User: The target is a GIY-YIG domain-containing protein from Alphaproteobacteria.

Target sequence: MRTFEPTVYVLASHYRGRLYTGVTSDLMARIYQHRDETMQGYTSRRDIKRLVWFETHDDIEVAIAREKTIKRWPRQWKFNVIEEANPDWLDLAEPLGFPPLK

Starting antibody Fv, numbered sequentially along each chain: VH: EVQLVQSGAEVKKPGASVKVSCKASGYTFTLYYMHWVRQAPGQGLEWIGGIYPLLGTPFYRRKFQGRVTMTADTSTSTVYMELSSLRSEDTAVYYCARSGQLQFTFFYWGQGTLVTVSS VL: DVQVTQSPSSLSASVGDRVTITCRSSESLYGKYGIRQLSWYLHKPGKAPQLLIYEASLRASGVPDRFSGSGSGTDFTLTISSLQPEDFATYYCQQSLGRVITFGQGTKVEIK

This is the structural model for those sequences.
């Protein structure tokens, strides 16, 4: 497991719902962690699980800076960037190989 | 260790089609976009279009819509570009190039494939 | 589509010279995300293009610090502070606003 792919990602509760922005060096491992924490009776944030957008970077420092920038974006800008590539807000974890949520 | 390896040179007649492949390795194929850029002799770089392999969604420069088809095979980590109704002005070196989602910046390129269209 | 125009189309220079290439866009490249969507490439015959600068001013990994980019809005500049023998090539600017990519027409830097 020599995965080092700095990635900024966005999770959503549902279509245009609550959003969570994160950064990781291993997107697959991080999605697994989010799903496992939610399945273990995690608090009110457990409904924020759908991977709706991500962007990979060559450098972890660039990814961290980008994640901070995106966190400050208005909700509409986040909707716009998600919908350019994923207009139906599909859970991108599924084509990445994860089972459907629920 | 990112590598983009393209298929070999092609010679075609006007009116034919050509299909160029680009095999990716050294990274997670479905996390990135793949694009095609060409350069005709004595000309600059020209973007043709790209594809999002995760969803299989192509997007083309308007000039090429109706003549170009881009596909991705995630099982082989390979992108294809097919250009139909070839003309002599389609003679060019064709490159694949990888980008991320937010800004289409090409950090990695294939070695290029010469396509020659002549009678 | 957004057009980008480079100046000059060609230039002759000597090793050690400072070289400046400009790229002008028909629209502001700040886009809807506040990101300067302009990149610079170096291209030599028989080789694939090489990324030099992205987001107007960020150097790609492995690119020497003699290359720098600047600019905002519609006007962008690539500067080579001290031209080296390996820098004789054609340079392209590239914009990616709205998921449509256009390249400038190129600037050929030739040895004097």
């Amino acid at each position: 497991m020599r995965t080092f792919e700095p990635t900024v990602y966005v999770l959503a509760s549902h279509y245009r719902g609550r959003l969570y922005t994160g950064v990781t060096s291993d997107l697959m491992a991080r999605i697994y962690q989010h799903r496992d924490e939610t399945m273990q009776g995690y608090t009110s944030r457990r409904d924020i699980k759908r991977l709706v957008w991500f962007e990979t970077h060559d450098d972890i420092e660039v990814a961290i800076a980008r994640e901070k920038t995106i966190k400050r974006w208005p909700r509409q800008w986040k909707f716009n960037v998600i919908e350019e590539a994923n207009p139906d807000w599909l859970d991108l974890a599924e084509p990445l190989g994860f089972p459907p949520l629920k | 260790e990112v590598q983009l390896v393209q298929s070999g040179a092609e010679v075609k007649k006007p009116g034919a089609s050509v299909k160029v492949s680009c095999k990716a390795s050294g990274y997670t194929f479905t996390l990135y976009y793949m694009h095609w850029v060409r350069q005709a002799p004595g000309q600059g770089l020209e973007w043709i279009g790209g594809i999002y392999p995760l969803l299989g969604t192509p997007f083309y420069r308007r000039k090429f819509q109706g003549r170009v088809t881009m596909t991705a095979d995630t099982s082989t980590s390979t992108v294809y570009m097919e250009l139909s109704s070839l003309r002599s002005e389609d003679t060019a070196v064709y490159y694949c190039a990888r980008s991320g989602q937010l800004q289409f910046t090409f950090f990695y390129w294939g070695q290029g494939t010469l396509v020659t269209v002549s009678s | 589509d957004v057009q980008v125009t480079q100046s000059p189309s060609s230039l002759s220079a000597s090793v050690g010279d400072r070289v400046t290439i400009t790229c002008r866009s028909s629209e502001s490249l700040y886009g809807k995300y506040g990101i300067r969507q302009l990149s610079w490439y170096l291209h030599k015959p028989g080789k694939a293009p090489q990324l030099l600068i992205y987001e107007a001013s960020l150097r790609a990994s492995g690119v020497p610090d003699r290359f720098s980019g600047s600019g905002s809005g519609t006007d962008f500049t690539l500067t080579i502070s001290s031209l080296q023998p390996e820098d004789f090539a054609t340079y392209y600017c590239q914009q990616s606003l709205g998921r449509v990519i256009t390249f400038g027409q190129g600037t050929k830097v030739e040895i004097k």

Model: The structures here are computed, so every effect on binding is a prediction rather than a measurement.

User: What happens with heavy Gly100Thr, heavy Gln101Pro and light Lys32Thr together?

Model: This variant ranks far worse than the start, which remains the template, the design that receives further mutations. In the template's CDR-H3, heavy Gly100 grazes target Glu55 and heavy Gln101 hydrogen-bonds to the backbone of target Phe54. Light Lys32 forms a salt bridge with target Glu84. Proline cannot make that hydrogen bond and threonine has no charge, but the variant has no reliable pose, and no single mutation can be blamed.

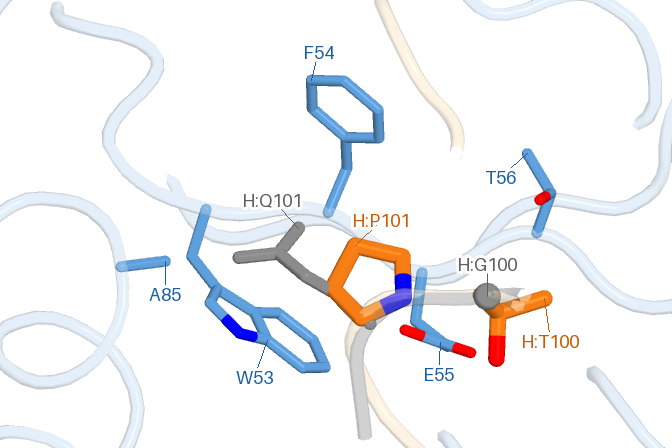
Heavy Gln101Pro and Gly100Thr overlaid on the template's pose near target Phe54 and Glu55, with old side chains gray, new ones orange and target residues blue. The close-ups each come from a single predicted structure, whose polar contacts are dashed; the text follows the consensus of the predictions, so the two can differ.

User: What about light Arg99Asn?

Model: It is predicted to be harmful, so arginine stays. Light Arg99, in CDR-L3, only brushes target Glu84 and Ala85, and the variant cannot be placed with confidence. A long, positive side chain may suit the nearby glutamate, though such faint contacts explain little.

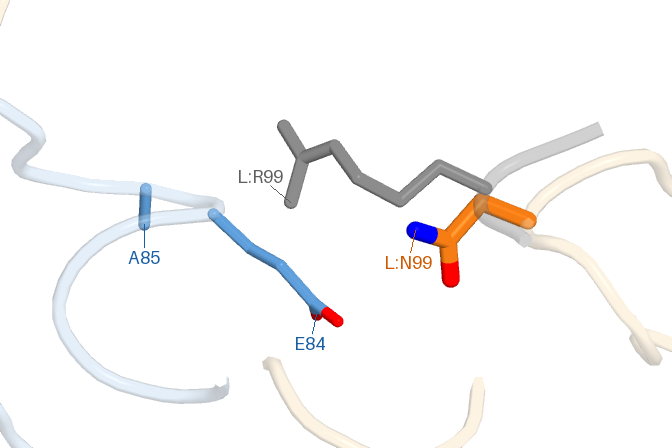
Light Arg99Asn beside target Glu84 and Ala85.

User: How does heavy Leu54Tyr fare?

Model: It is computed to be strongly unfavorable and is dropped. Heavy Leu54, in CDR-H2, nestles against a hydrophobic patch of target Phe54, Leu92, Pro95 and Leu96. No dependable pose emerges with tyrosine, whose rigid ring and hydroxyl may be too bulky or polar for that space.

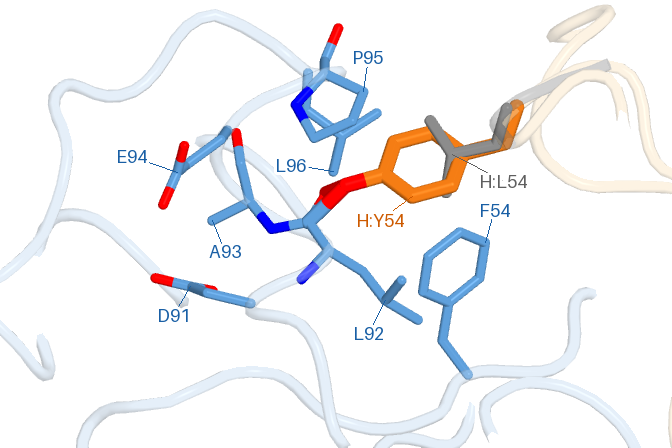
Heavy Leu54Tyr among target Phe54, Leu92, Pro95 and Leu96.

User: And its neighbor, with heavy Leu55Asp?

Model: That variant ranks far worse, leaving the template unchanged. Heavy Leu55 rests against target Leu92. Where the aspartate would sit is uncertain, but a short, charged side chain that prefers water is probably a poor partner for a leucine.

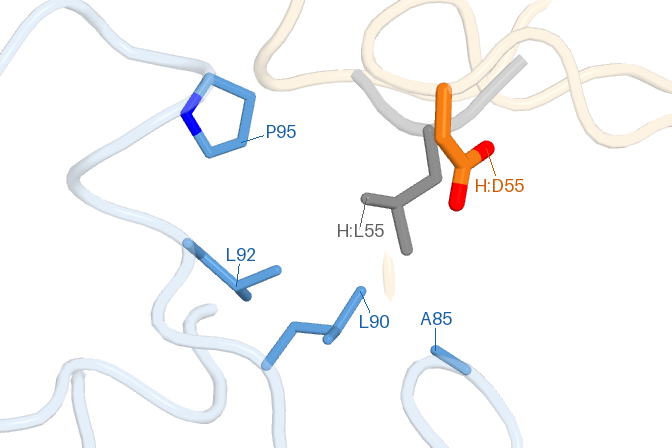
Heavy Leu55Asp overlaid on the template's pose near target Leu92 and Pro95.

User: What comes of combining heavy Leu31Trp, Arg98Tyr and Gln101Ile?

Model: The combination is predicted to be very harmful and is set aside. In the template, heavy Leu31 lies against target Phe54 and Leu96, heavy Arg98 forms a salt bridge with target Asp58, and heavy Gln101 bonds to the backbone of target Phe54. The mutations add bulk at the first site and remove the charge and hydrogen-bonding group at the others. Any of these could matter, and the variant's own contacts are unresolved.

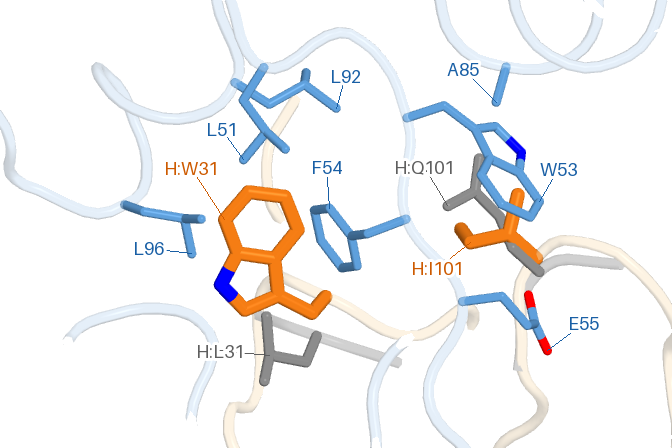
Heavy Leu31Trp and Gln101Ile overlaid on the template's pose near target Trp53, Phe54 and Leu96.

User: What does heavy Leu55Gly do?

Model: It is computed to be highly unfavorable, so leucine remains. Glycine leaves no side chain to meet target Leu92 and may loosen CDR-H2, although no trustworthy pose shows this. Together with the aspartate result, it suggests that the hydrophobic contact itself matters.

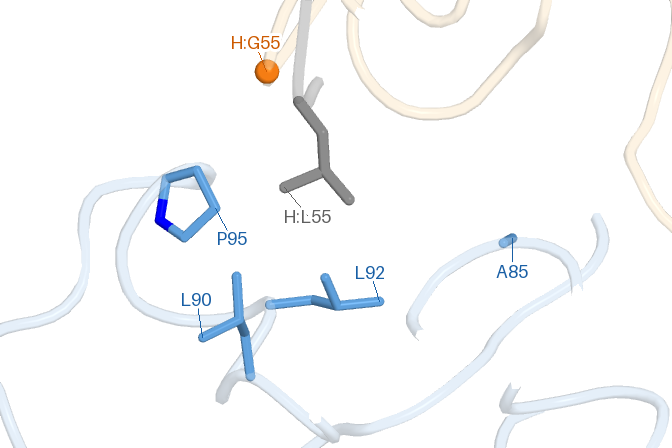
Heavy Leu55Gly overlaid on the template's pose near target Ala85, Leu92 and Pro95.

User: How does heavy Leu54Val compare?

Model: It is predicted to be harmless, ranking about level with the template, which keeps its leucine. Valine holds on to target Pro95 and Leu96 but loses target Phe54 and Leu92, while heavy Gln101 gains packing against target Phe54 and Glu55. The position seems to accept a smaller aliphatic side chain much more readily than tyrosine.

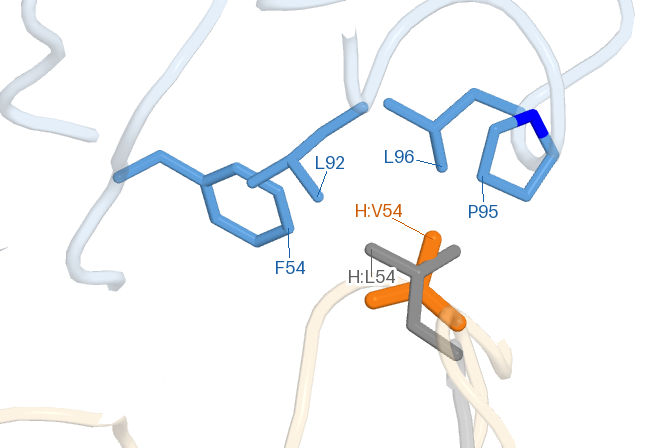
Heavy Leu54Val with target Phe54, Leu92, Pro95 and Leu96.

User: What about heavy Gln101Arg alone?

Model: It ranks worse, and glutamine is retained. The glutamine amide hydrogen-bonds to the backbone of target Phe54. Arginine can also donate hydrogen bonds, but its length or charge may not fit here. With no confident placement for the variant, that remains an inference.

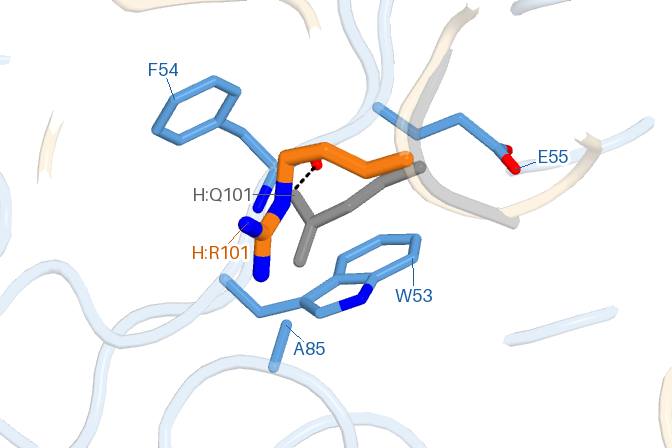
Heavy Gln101Arg near target Trp53, Phe54 and Glu55.

User: What is the effect of heavy Tyr27Asp?

Model: The mutation is predicted to be very harmful and is not kept. Heavy Tyr27, in CDR-H1, scarcely reaches target Glu5, and the variant's pose is uncertain, so contacts do not explain the size of the effect. The ring may support the loop's shape, or aspartate may repel the glutamate.

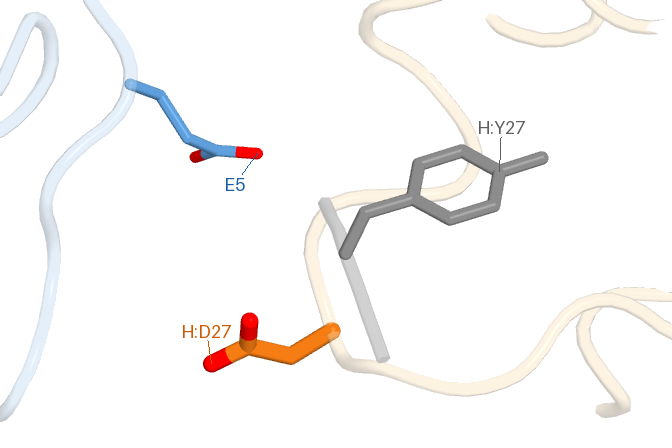
Heavy Tyr27Asp overlaid on the template's pose beside target Glu5.

User: And heavy Gly100Val?

Model: This variant ranks far better and becomes the template. Where glycine only skims target Glu55, valine packs against it, plausibly filling a gap and steadying CDR-H3. Elsewhere, heavy Tyr108 gains a hydrogen bond to target Asp58 as heavy Phe107 loses its contact there, and light Tyr33 gains packing against target Glu84. The similarly shaped threonine appears only alongside other mutations, so its own effect is unknown.

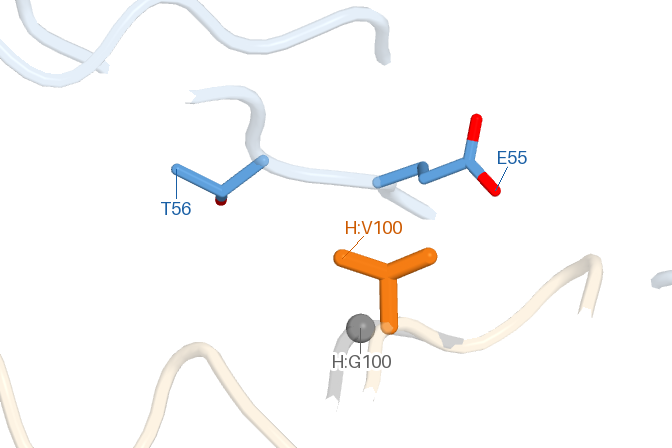
Heavy Gly100Val beside target Glu55 and Thr56.

User: How does heavy Leu55Ile fare on this template?

Model: It is computed to be unfavorable and is dropped. Leucine sits against target Leu92, whereas isoleucine makes only glancing contact with target Ala85, Leu92 and Pro95. Hydrophobicity alone seems insufficient: branching nearer the backbone probably puts the bulk where it packs less well.

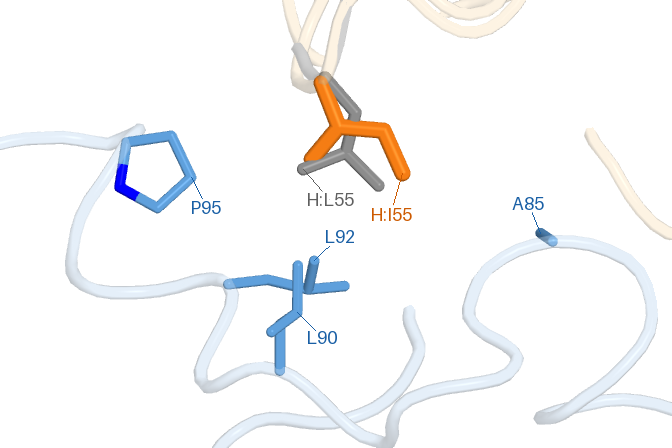
Heavy Leu55Ile with target Ala85, Leu92 and Pro95.

User: What happens with heavy Leu31Phe?

Model: It is predicted to be very helpful and joins the template. Before the mutation, heavy Leu31 in CDR-H1 has shifted to contact target Glu5, Phe54 and Thr56. Phenylalanine keeps these and also reaches target Leu27 and Leu96. Its broad, flat ring appears to cover hydrophobic surface that leucine cannot span.

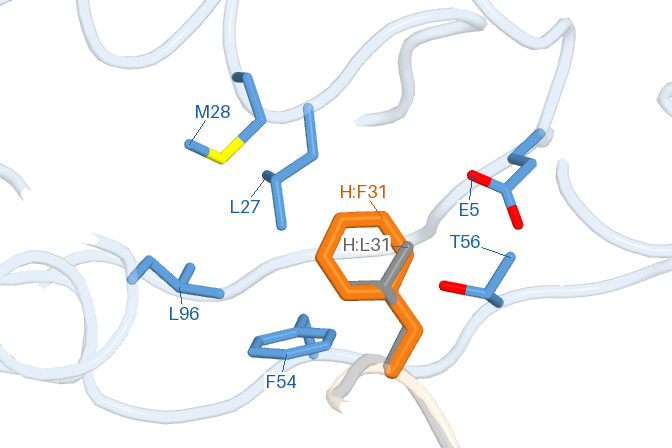
Heavy Leu31Phe among target Glu5, Leu27, Phe54, Thr56 and Leu96.

User: What about heavy Gln101Glu?

Model: The variant ranks far worse, so glutamine stays. In the current template, heavy Gln101 leans on target Trp53. Glutamate preserves that contact but brings a negative charge close to target Glu84. Since the two side chains are nearly identical in shape, charge is the likely cause. The arginine result suggests that a neutral residue suits this site better than either charge.

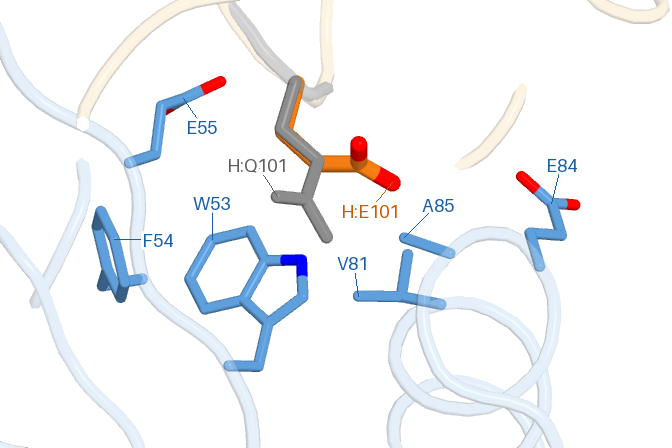
Heavy Gln101Glu near target Trp53, Glu55 and Glu84.

User: What does light Lys32Gln do?

Model: It is computed to be about neutral, and the template keeps lysine. In this template, light Lys32 in CDR-L1 contacts target Asn80 and hydrogen-bonds through its backbone to target Trp77. Glutamine instead hydrogen-bonds to target Asn80 and Glu84, apparently an even trade, so a positive charge seems optional here.

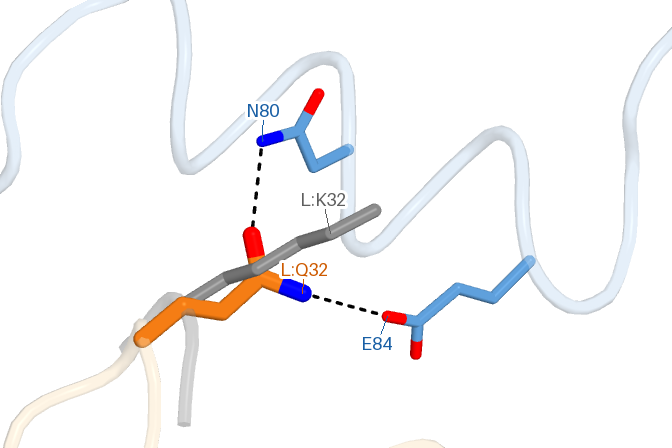
Light Lys32Gln beside target Asn80 and Glu84.

User: And light Arg99Pro?

Model: It ranks worse and is not carried forward. Light Arg99 now lies against target Glu84, while proline makes no lasting contact with the target. Heavy Gln101 gains a hydrogen bond to the backbone of target Val81, evidently without making up the loss. As with asparagine, the cost may come from losing reach and positive charge near the glutamate.

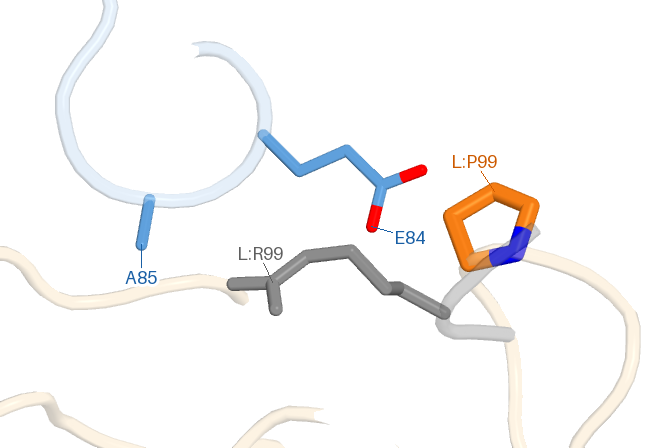
Light Arg99Pro beside target Glu84 and Ala85.

User: How do heavy Tyr52Arg, heavy Gln103Thr and light Gln37Phe fare together?

Model: The set is computed to be favorable, and all three enter the template. Heavy Tyr52, in CDR-H2, rests on target Ala85, whereas arginine hydrogen-bonds to that residue's backbone. Heavy Gln103 grazes target Glu55, and threonine grazes target Glu55 and Arg66. Light position 37 has no stable target contact either way.

Elsewhere, heavy Leu55 gains packing with target Pro95 and heavy Gln101 with target Glu55. The backbone of light Tyr33 gains a hydrogen bond to target Trp73, while heavy Leu102 loses its contact with that tryptophan. The arginine's bond may contribute, but the mutations' effects cannot be separated.

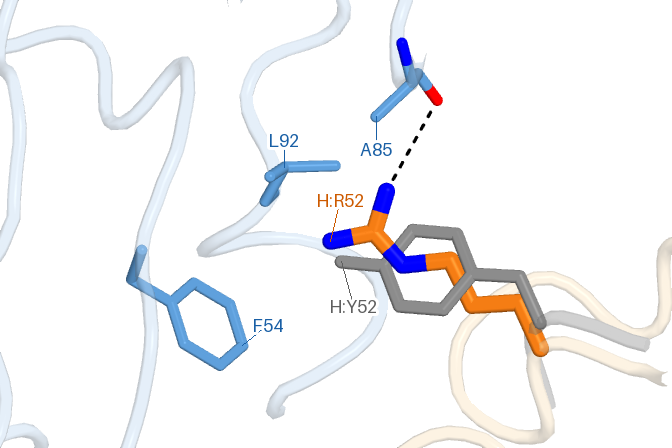
Heavy Tyr52Arg near target Phe54, Ala85 and Leu92.

User: What about heavy Phe31Asn, heavy Leu54His and light Arg99Tyr together?

Model: They are predicted to be very harmful, and the template stands. Heavy Phe31 and Leu54 both cover the patch around target Phe54 and Leu96, and light Arg99 lies against target Glu84 and Ala85. More polar residues probably suit that patch poorly, and tyrosine removes a positive charge. The variant has no reliable pose, and each mutation's share is unknown.

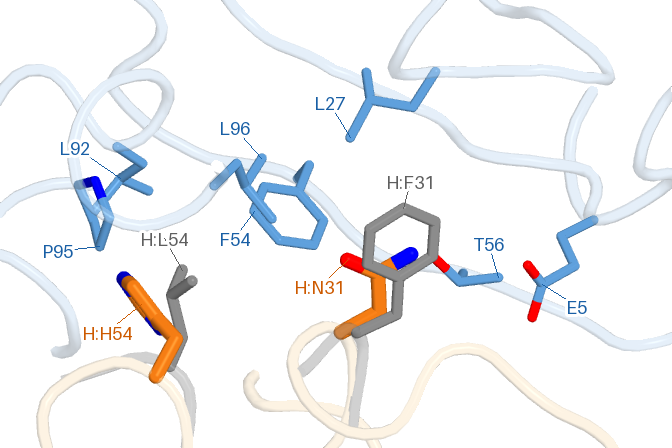
Heavy Phe31Asn and Leu54His overlaid on the template's pose near target Leu27, Phe54, Leu92 and Leu96.

User: Which design ranks best overall?

Model: The template carrying heavy Leu31Phe, Tyr52Arg, Gly100Val and Gln103Thr with light Gln37Phe. It ranks far better than the start, and its interface is predicted with confidence.

Its sequence is: VH: EVQLVQSGAEVKKPGASVKVSCKASGYTFTFYYMHWVRQAPGQGLEWIGGIRPLLGTPFYRRKFQGRVTMTADTSTSTVYMELSSLRSEDTAVYYCARSVQLTFTFFYWGQGTLVTVSS VL: DVQVTQSPSSLSASVGDRVTITCRSSESLYGKYGIRFLSWYLHKPGKAPQLLIYEASLRASGVPDRFSGSGSGTDFTLTISSLQPEDFATYYCQQSLGRVITFGQGTKVEIK

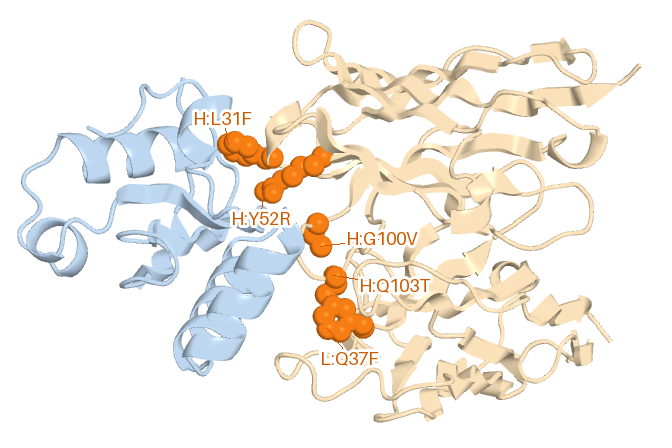
The whole final complex, with the target pale blue, the antibody pale orange and side chains that differ from the start as orange spheres.

User: What does this target want from a binder?

Model: The predictions favor well-fitted hydrophobic cover for target Leu27, Phe54, Leu92, Pro95 and Leu96: phenylalanine at heavy 31, leucine or valine at heavy 54, and leucine at heavy 55. Beside target Trp53 and Glu55, they favor valine at heavy 100 and neutral glutamine at heavy 101.

Polar contacts complete the modeled interface. Heavy Arg98 and Tyr108 engage target Asp58, light Glu55 pairs with target Arg66, heavy Thr28 bonds to target Glu5, and heavy Arg52 to the backbone of target Ala85. Light Tyr33 packs and hydrogen-bonds along the target from Trp73 to Glu84. None of these is tested alone. Near target Glu84, the predictions prefer arginine at light 99 and accept lysine or glutamine at light 32.

They disfavor tyrosine at heavy 54, a shortened or differently branched side chain at heavy 55, either charge at heavy 101, aspartate in place of heavy Tyr27, and short, uncharged residues at light 99.